Antibody Fv variants against a minor tail protein

The target is a minor tail protein, possibly a single domain of it, with the sequence: MSDLYSAARVEAAKAQFNWLTDDFKLAFIDVDEYTANTATDLVLDDIPSAAVIAISDALDTKSVSASGWMKAGTTIFTAPEGNIGEAVVLFKDTGDATTSTLVAYLDSEEYQSVIPNGADIYVLWHADGIIQF

The starting Fv, with its heavy (HC) and light (LC) variable domains, is: VH: QVQLVQSGAEVKKPGASVKVSCKASGYDFTKEAIHWVRQAPGQGLEWMGRISPQLGGAKYAPRLQDRVTMTRDTSTSTVYMELSSLRSEDTAVYYCAREDWRTFDYWGQGTTVTVSS VL: DVVMTQSPLSLPVTLGQPASISCKSSQSLLSSEGKNLLNWFQQRPGQSPRRLIYEASNRFSGVPDRFSGSGSGTDFTLKISRVEAEDVGVYYCMQTLKLPYTFGQGTRLEIK

Structure prediction before any mutation:
Amino acid sequence: MSDLYSAARVEAAKAQFNWLTDDFKLAFIDVDEYTANTATDLVLDDIPSAAVIAISDALDTKSVSASGWMKAGTTIFTAPEGNIGEAVVLFKDTGDATTSTLVAYLDSEEYQSVIPNGADIYVLWHADGIIQF
Amino acid sequence: QVQLVQSGAEVKKPGASVKVSCKASGYDFTKEAIHWVRQAPGQGLEWMGRISPQLGGAKYAPRLQDRVTMTRDTSTSTVYMELSSLRSEDTAVYYCAREDWRTFDYWGQGTTVTVSS
Amino acid sequence: DVVMTQSPLSLPVTLGQPASISCKSSQSLLSSEGKNLLNWFQQRPGQSPRRLIYEASNRFSGVPDRFSGSGSGTDFTLKISRVEAEDVGVYYCMQTLKLPYTFGQGTRLEIK
């Protein structure tokens, strides 16, 4: 079950959120260092930096379904230090943690991950999409 | 401005324990981890461990994990490092440091701990 | 553990001349997002360490521009373009790619 941060809903309501043209990334989260408060956590800087194991490249191959599901291609963490079974946080990347808006907290049940070469973690999305407002 | 202020110097006998405090101010204490680093006289720096700001868990250097305990008190914005079963080689200056995005941006003034017979 | 090796361990320098300090890691310090997680600190005599460089090459605010960091992967360098009297002290590199965080042995810079 994805859990949307209210900060992203607010940006969407203000026409400040564009899935197709904005840059989005995943933060690979140590669940022992961070408990998400999706009502009050607004930006990446609200997550303790010690909890962030890795940050992915920008999500690519983005699309939006006719029913409003936000989709992207497989996301890769290149040789991260961390375990399969952690959480990921989707955020809108501005290059600055104090302005990068948090979008979704995805626990290990919300995506599938594989390590095809023994090092890189591939994040595979559900066929319906990643999130929906 | 961020400040880390440590407790005063300690003199201990072998086999005793020492507890050093580090009081943080000037930022939201729960946002960034506090680490402990020690420096024996005339020697380099050795990382000892860190404490999670939000959840209070700790991670320790493997060679110290049986003797070190780190705790925090969010109501006073203070972290504590306790080292037990002290040996003469534990004589050092003990520093706390704040981590921000994989670097230490602020250090405490240091606490000298002397272990002698 | 990642082993960090500095050279030289002692660096006497004539005032106004350049200085260069090497730091080598036993494994690559490149993070999954392509950043070199290598830090430099300065410790003046009788003081706590203080921040100089993060992510191999980025100076902290307030650090003079005569300090520069470079390198990637396993090989890193701190340079001081013109050594001043206030630069006397010990310089440490530290990796923050993985726990336990580890330091180089330190390089003692002295004016000769």

The site comprises an acidic target loop from Asp30 to Thr35, a partly helical stretch from Leu44 to Ala50, a strand from Ile53 to Ile55, and loops around Glu81 and Ala97. Antibody residues are marked HC or LC and numbered sequentially along each chain. Every structure and binding outcome here comes from computation, not measurement. Each mutant is made from, and compared with, the best design so far, called the reference.

The first mutant has leucine in place of HC Trp101 and phenylalanine in place of LC Ser32. The CDR-H3 tryptophan lies against target Leu44, Ser49, Val52, Ile55 and Ala97, and the CDR-L1 serine against Thr78. The mutant ranks far lower and yields no reliable pose. Leucine may be too small for this largely hydrophobic patch, although the phenylalanine could also be responsible.

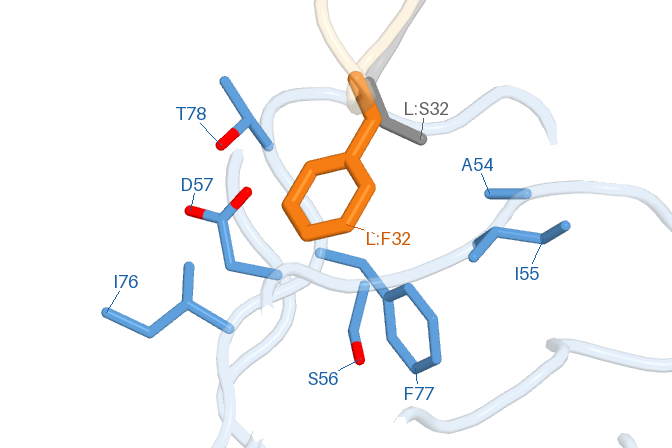
Phenylalanine (orange) in place of LC Ser32 (gray) is overlaid on the reference pose, with target residues including Ile55 and Thr78 in blue. These views use one predicted model apiece and draw its polar contacts as dashes; the text goes by what most predictions agree on, which may be fewer bonds.

The next puts methionine in place of HC Trp101 and leucine in place of HC Gln54, a CDR-H2 residue that touches target Tyr34 and hydrogen-bonds to the Thr35 backbone. Binding is predicted to weaken sharply. The new contacts are uncertain, but methionine lacks the broad ring and leucine cannot form glutamine's hydrogen bond.

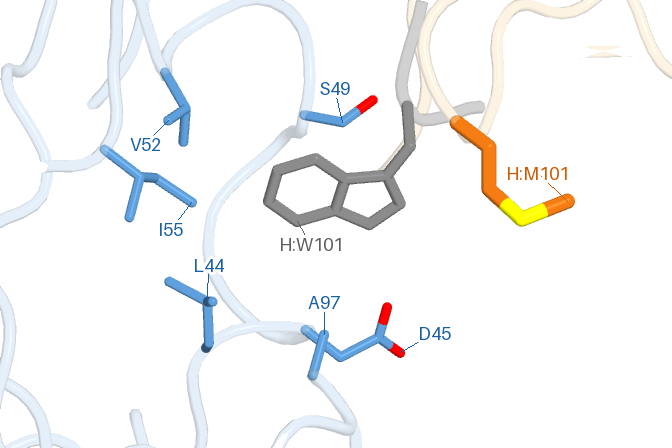
Methionine in place of HC Trp101 is overlaid on the reference pose near target Leu44, Val52 and Ile55.

In CDR-H2, valine in place of HC Ser52 comes with threonine in place of HC Leu55. The serine hydrogen-bonds to target Glu33, and the leucine rests on Asp32, Glu33 and Tyr34. The pair is predicted to boost binding greatly and enters the reference. Valine packs against target Glu33 and Pro48, while threonine keeps leucine's neighbours and adds a hydrogen bond to the Asp32 backbone. Either could explain the gain. Elsewhere, HC Arg50 meets target Ala50, LC Leu97 meets Glu81, and LC Ser32 shifts from Thr78 to Pro80.

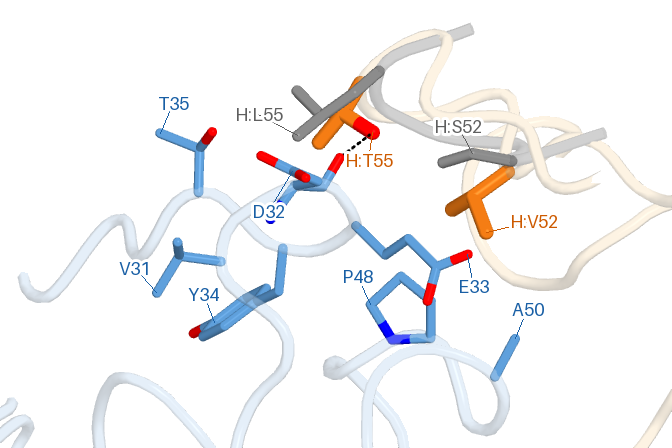
Valine in place of HC Ser52 and threonine in place of HC Leu55 appear with target Asp32, Glu33, Tyr34 and Pro48.

Lysine in place of LC Ser32, now beside target Pro80, is expected to reduce affinity. The lysine contacts target Ala79, and HC Arg102 loses its hydrogen bond to the Ile53 backbone, suggesting that the longer side chain disturbs the fit.

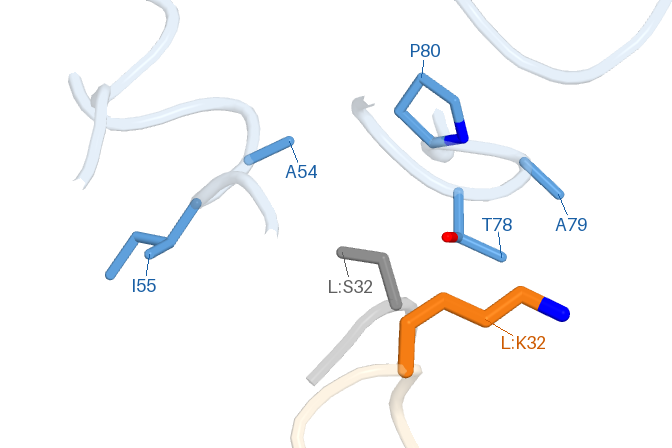
Lysine in place of LC Ser32 is shown with target Thr78, Ala79 and Pro80.

Tyrosine in place of HC Asp100 changes a CDR-H3 residue lying close to another acid, target Asp45. This mutant ranks higher and becomes the reference. Tyrosine packs against that aspartate and hydrogen-bonds to it, HC Trp101 gains a bond to it too, and HC Lys31 regains packing on target Asp46. Exchanging charge repulsion for a hydrogen-bond donor probably accounts for the benefit.

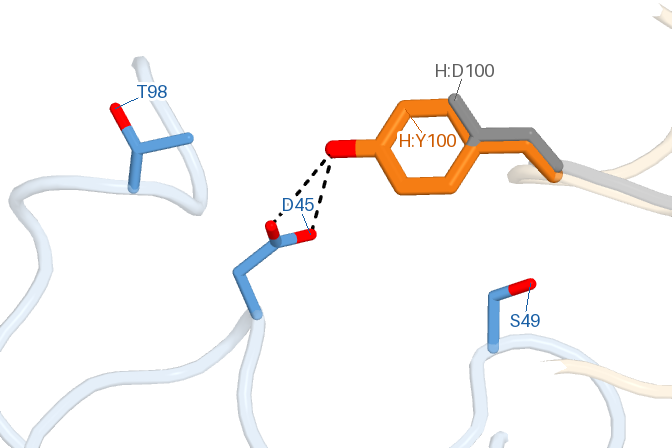
Tyrosine in place of HC Asp100 is shown with target Asp45, Ser49 and Thr98.

Leucine in place of HC Val52 is paired with arginine in place of LC Glu33. The valine sits against target Glu33 and Pro48, while the glutamate touches target Ile55 and bonds to its backbone. The edits are predicted to diminish binding severely, and no dependable pose emerges. Crowding by leucine and loss of the backbone bond are both plausible causes.

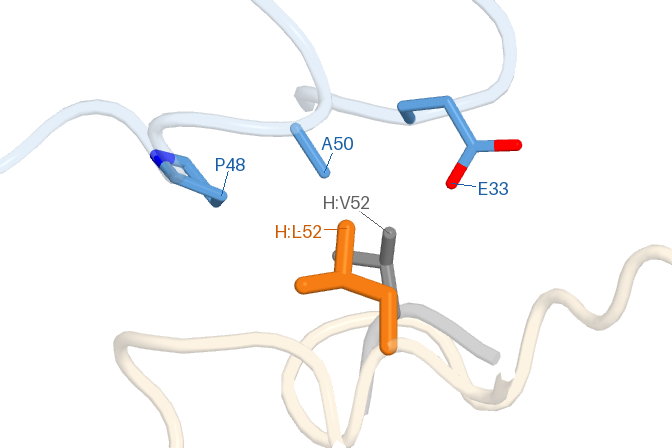
Leucine in place of HC Val52 appears with target Glu33, Pro48 and Ala50.

Another mutant carries arginine in place of HC Lys31 and tyrosine in place of HC Lys59. These lysines form salt bridges with target Asp46 and Asp30, respectively. It ranks far lower. Arginine keeps its bridge, whereas tyrosine finds no lasting partner, and HC Arg50 and HC Trp101 lose bonds to target Ala50 and Asp45. Removing a positive charge beside the acidic loop seems the likelier cause, though neither edit is tested alone.

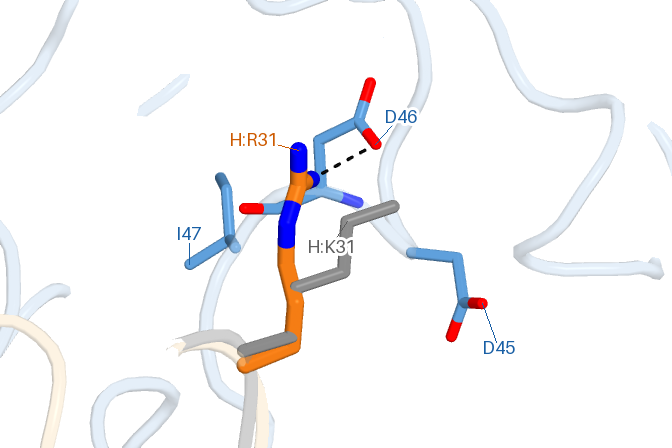
Arginine in place of HC Lys31 is drawn with target Asp45, Asp46 and Ile47.

Glycine in place of HC Arg102, which bonds to the target Ile53 backbone, accompanies valine in place of LC Leu97, which touches target Glu81 from CDR-L3. Together they are predicted to weaken binding. Glycine makes no stable contact, valine only grazes Glu81, and LC Glu33 loses its bond to target Ile55. The shorter residues apparently lack the reach.

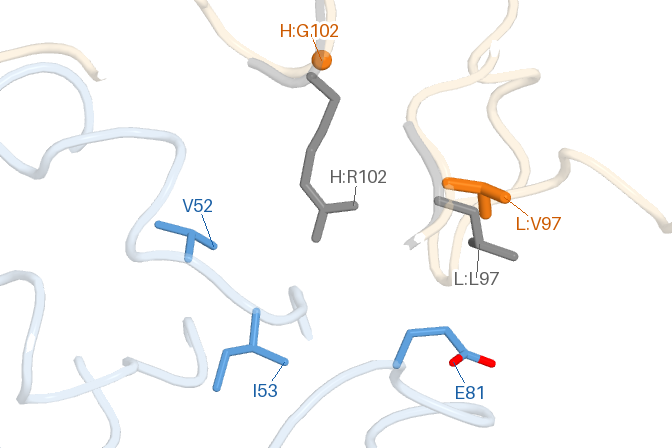
Glycine in place of HC Arg102 and valine in place of LC Leu97 appear with target Ile53 and Glu81.

Next come phenylalanine in place of HC Gln54 and glutamine in place of HC Trp101. The original glutamine contacts target Thr35 and Pro48, and the tryptophan covers the hydrophobic patch while bonding to Asp45. This combination is expected to reduce affinity greatly. Its pose is unresolved, as with both earlier replacements of the tryptophan, which points to that ring without isolating it.

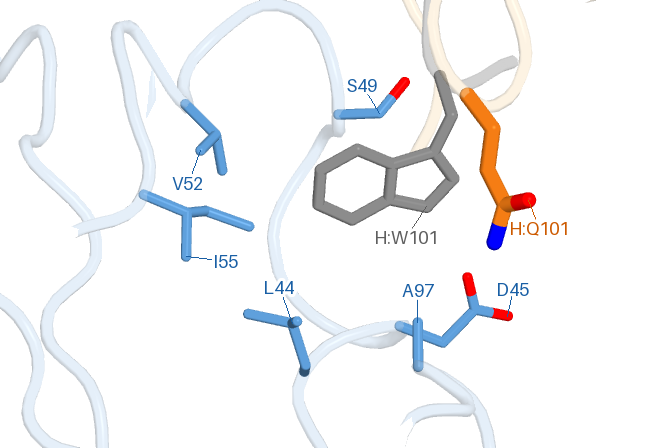
Glutamine in place of HC Trp101 is overlaid on the reference pose near target Leu44, Asp45 and Val52.

Phenylalanine in place of HC Tyr100 removes only the hydroxyl from the residue bonded to target Asp45. The mutant ranks far lower. The ring merely brushes target Asp45 and Ser49, and HC Trp101 also loses its bond to Asp45. Tyrosine's advantage therefore seems to depend on its hydroxyl, beyond any relief of repulsion.

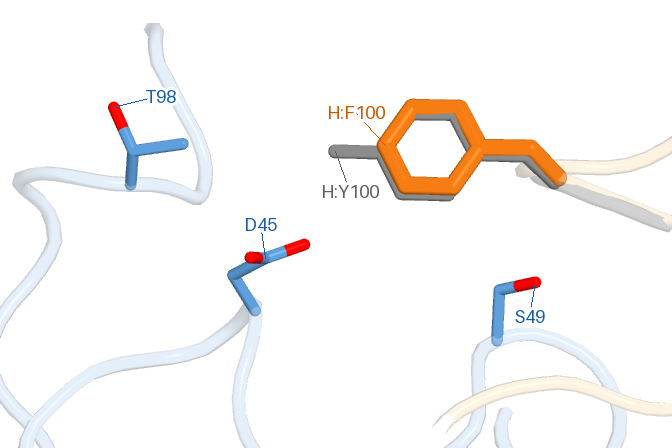
Phenylalanine in place of HC Tyr100 is shown with target Asp45 and Ser49.

Alanine in place of HC Gly57 is combined with glycine in place of LC Ser32. The original glycine scarcely reaches target Asp32 and Glu33, and the serine now contacts Thr78 and Pro80. The edits are expected to enhance affinity, and both are carried forward. Alanine settles against target Asp32, while the new glycine only skims Thr78 and Ala79. The added methyl may fill a gap, or the trimmed CDR-L1 may sit more easily.

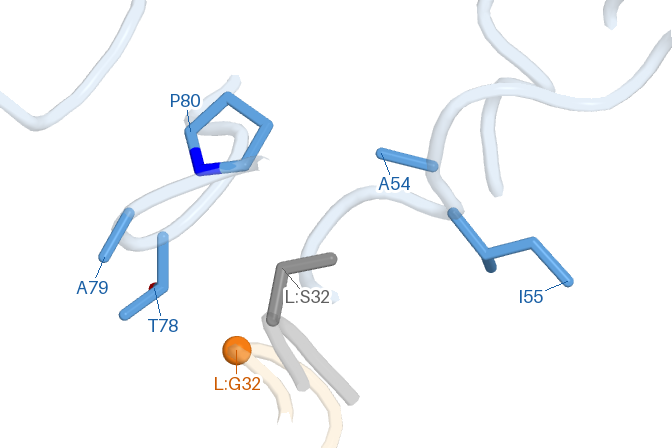
Glycine in place of LC Ser32 is drawn with target Thr78, Ala79 and Pro80.

Within CDR-L1, arginine in place of LC Gly32 and aspartate in place of LC Glu33 alter the residues facing target Thr78 and Ile55, respectively. Binding is predicted to diminish greatly, and the complex cannot be modelled with confidence. Arginine may be too bulky, or aspartate too short to reach the strand's backbone.

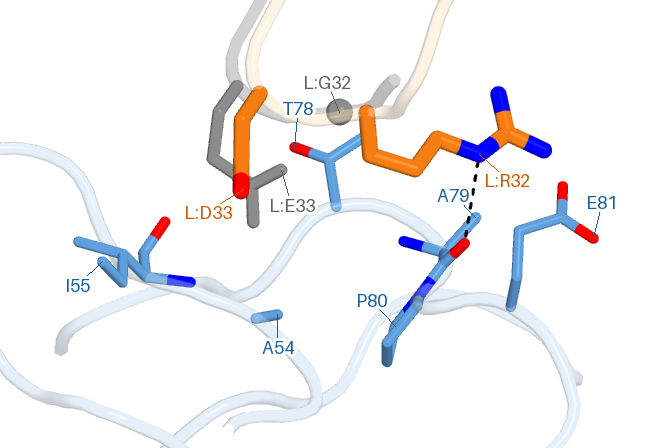
Arginine in place of LC Gly32 and aspartate in place of LC Glu33 appear with target Ile55, Thr78 and Ala79.

Phenylalanine in place of HC Arg50 comes with tyrosine in place of HC Thr55. The arginine forms a salt bridge with target Glu33 and bonds to the Ala50 backbone, while the threonine bonds to the Asp32 backbone. This mutant ranks far lower, with no trustworthy pose. The large rings probably cannot reproduce those polar contacts.

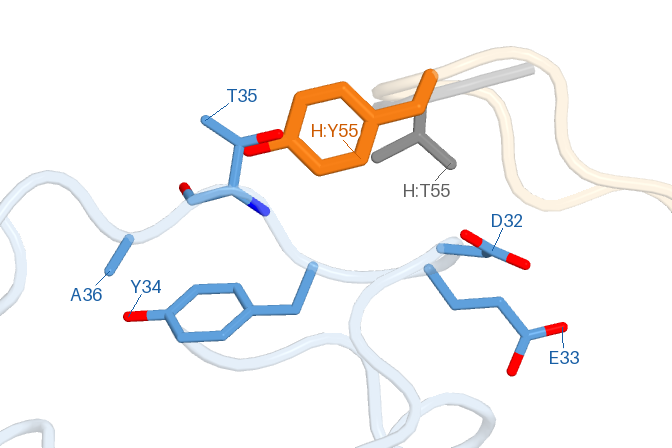
Tyrosine in place of HC Thr55 is overlaid on the reference pose beside target Asp32, Glu33 and Tyr34.

Valine in place of HC Lys31, the CDR-H1 partner of target Asp46, is paired with isoleucine in place of HC Glu99, which lightly contacts target Ser49 and Ala50. The pair is expected to reduce affinity. Both new residues make only marginal contact, and the missing salt bridge is a plausible reason.

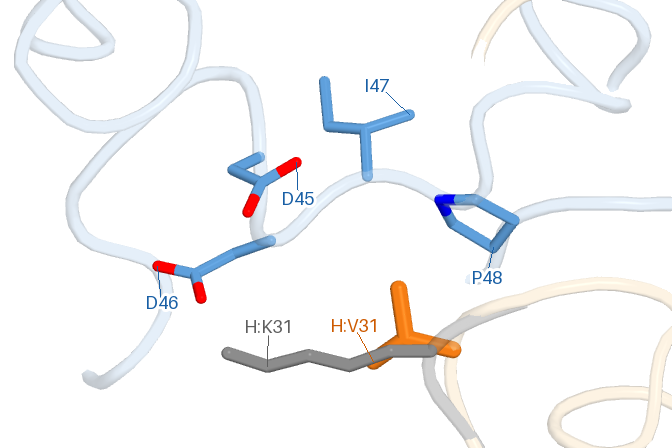
Valine in place of HC Lys31 is shown with target Asp45, Asp46 and Pro48.

Valine in place of HC Gln54 and lysine in place of LC Leu97 change the partners of the target Thr35 backbone and Glu81. Binding is predicted to weaken greatly. Lysine gains a salt bridge with Glu81, but valine loses the backbone bond, HC Arg50 parts from target Ala50, and HC Ala57 from Asp32. The losses across CDR-H2 appear to outweigh the new charge pair.

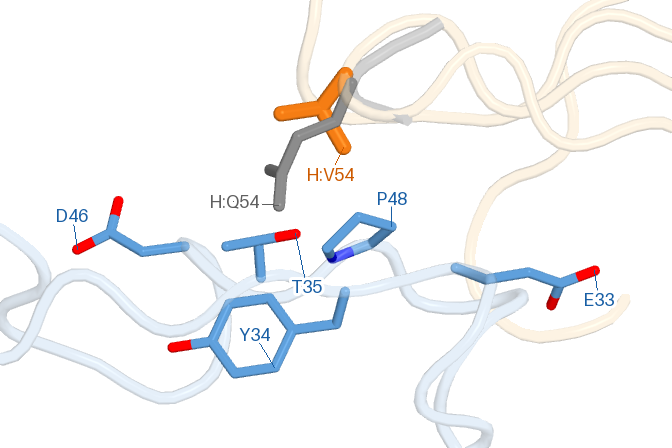
Valine in place of HC Gln54 is drawn with target Glu33, Thr35 and Pro48.

Tryptophan in place of HC Arg50, which engages target Glu33 and Ala50, accompanies asparagine in place of HC Ala57, which touches target Asp32. The mutant ranks far lower. Tryptophan retains packing and asparagine hydrogen-bonds to target Glu33, but that glutamate loses its salt bridges to both HC Arg50 and HC Lys59. HC Trp101 also leaves target Ile55. Neutral contacts seem a poor substitute for charge pairing here.

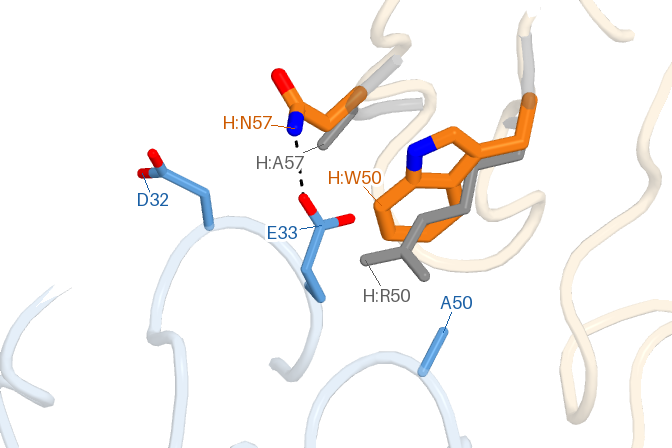
Tryptophan in place of HC Arg50 and asparagine in place of HC Ala57 appear with target Asp32, Glu33 and Ala50.

The best design overall carries HC Val52, Thr55, Ala57 and Tyr100 with LC Gly32, and ranks far higher than the start: VH: QVQLVQSGAEVKKPGASVKVSCKASGYDFTKEAIHWVRQAPGQGLEWMGRIVPQTGAAKYAPRLQDRVTMTRDTSTSTVYMELSSLRSEDTAVYYCAREYWRTFDYWGQGTTVTVSS VL: DVVMTQSPLSLPVTLGQPASISCKSSQSLLSGEGKNLLNWFQQRPGQSPRRLIYEASNRFSGVPDRFSGSGSGTDFTLKISRVEAEDVGVYYCMQTLKLPYTFGQGTRLEIK

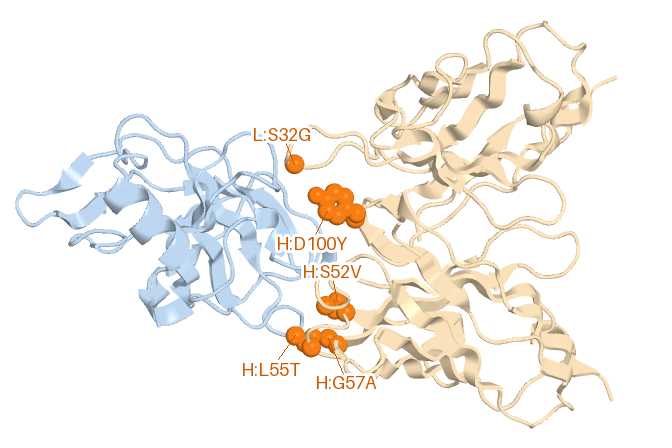
The final complex is shown with the target pale blue, the antibody pale orange and side chains that differ from the start as orange spheres.

Against this target, the predictions favor a broad aromatic ring, HC Trp101, on the hydrophobic patch, with the hydroxyl of HC Tyr100 directed at target Asp45. They favor positive charges at HC Lys31, Arg50 and Lys59 opposite target Asp46, Glu33 and Asp30, and compact side chains at HC positions 52, 55 and 57 along the acidic loop. HC Gln54, Thr55 and Arg102 and LC Glu33 supply polar groups that reach the target backbone, while LC position 32 is best kept small. Most of these preferences rest on paired edits and remain inferences. The predictions argue against an acid or a bare phenyl ring at HC position 100, added bulk at LC position 32, and trading salt bridges or backbone hydrogen bonds for hydrophobic contact alone.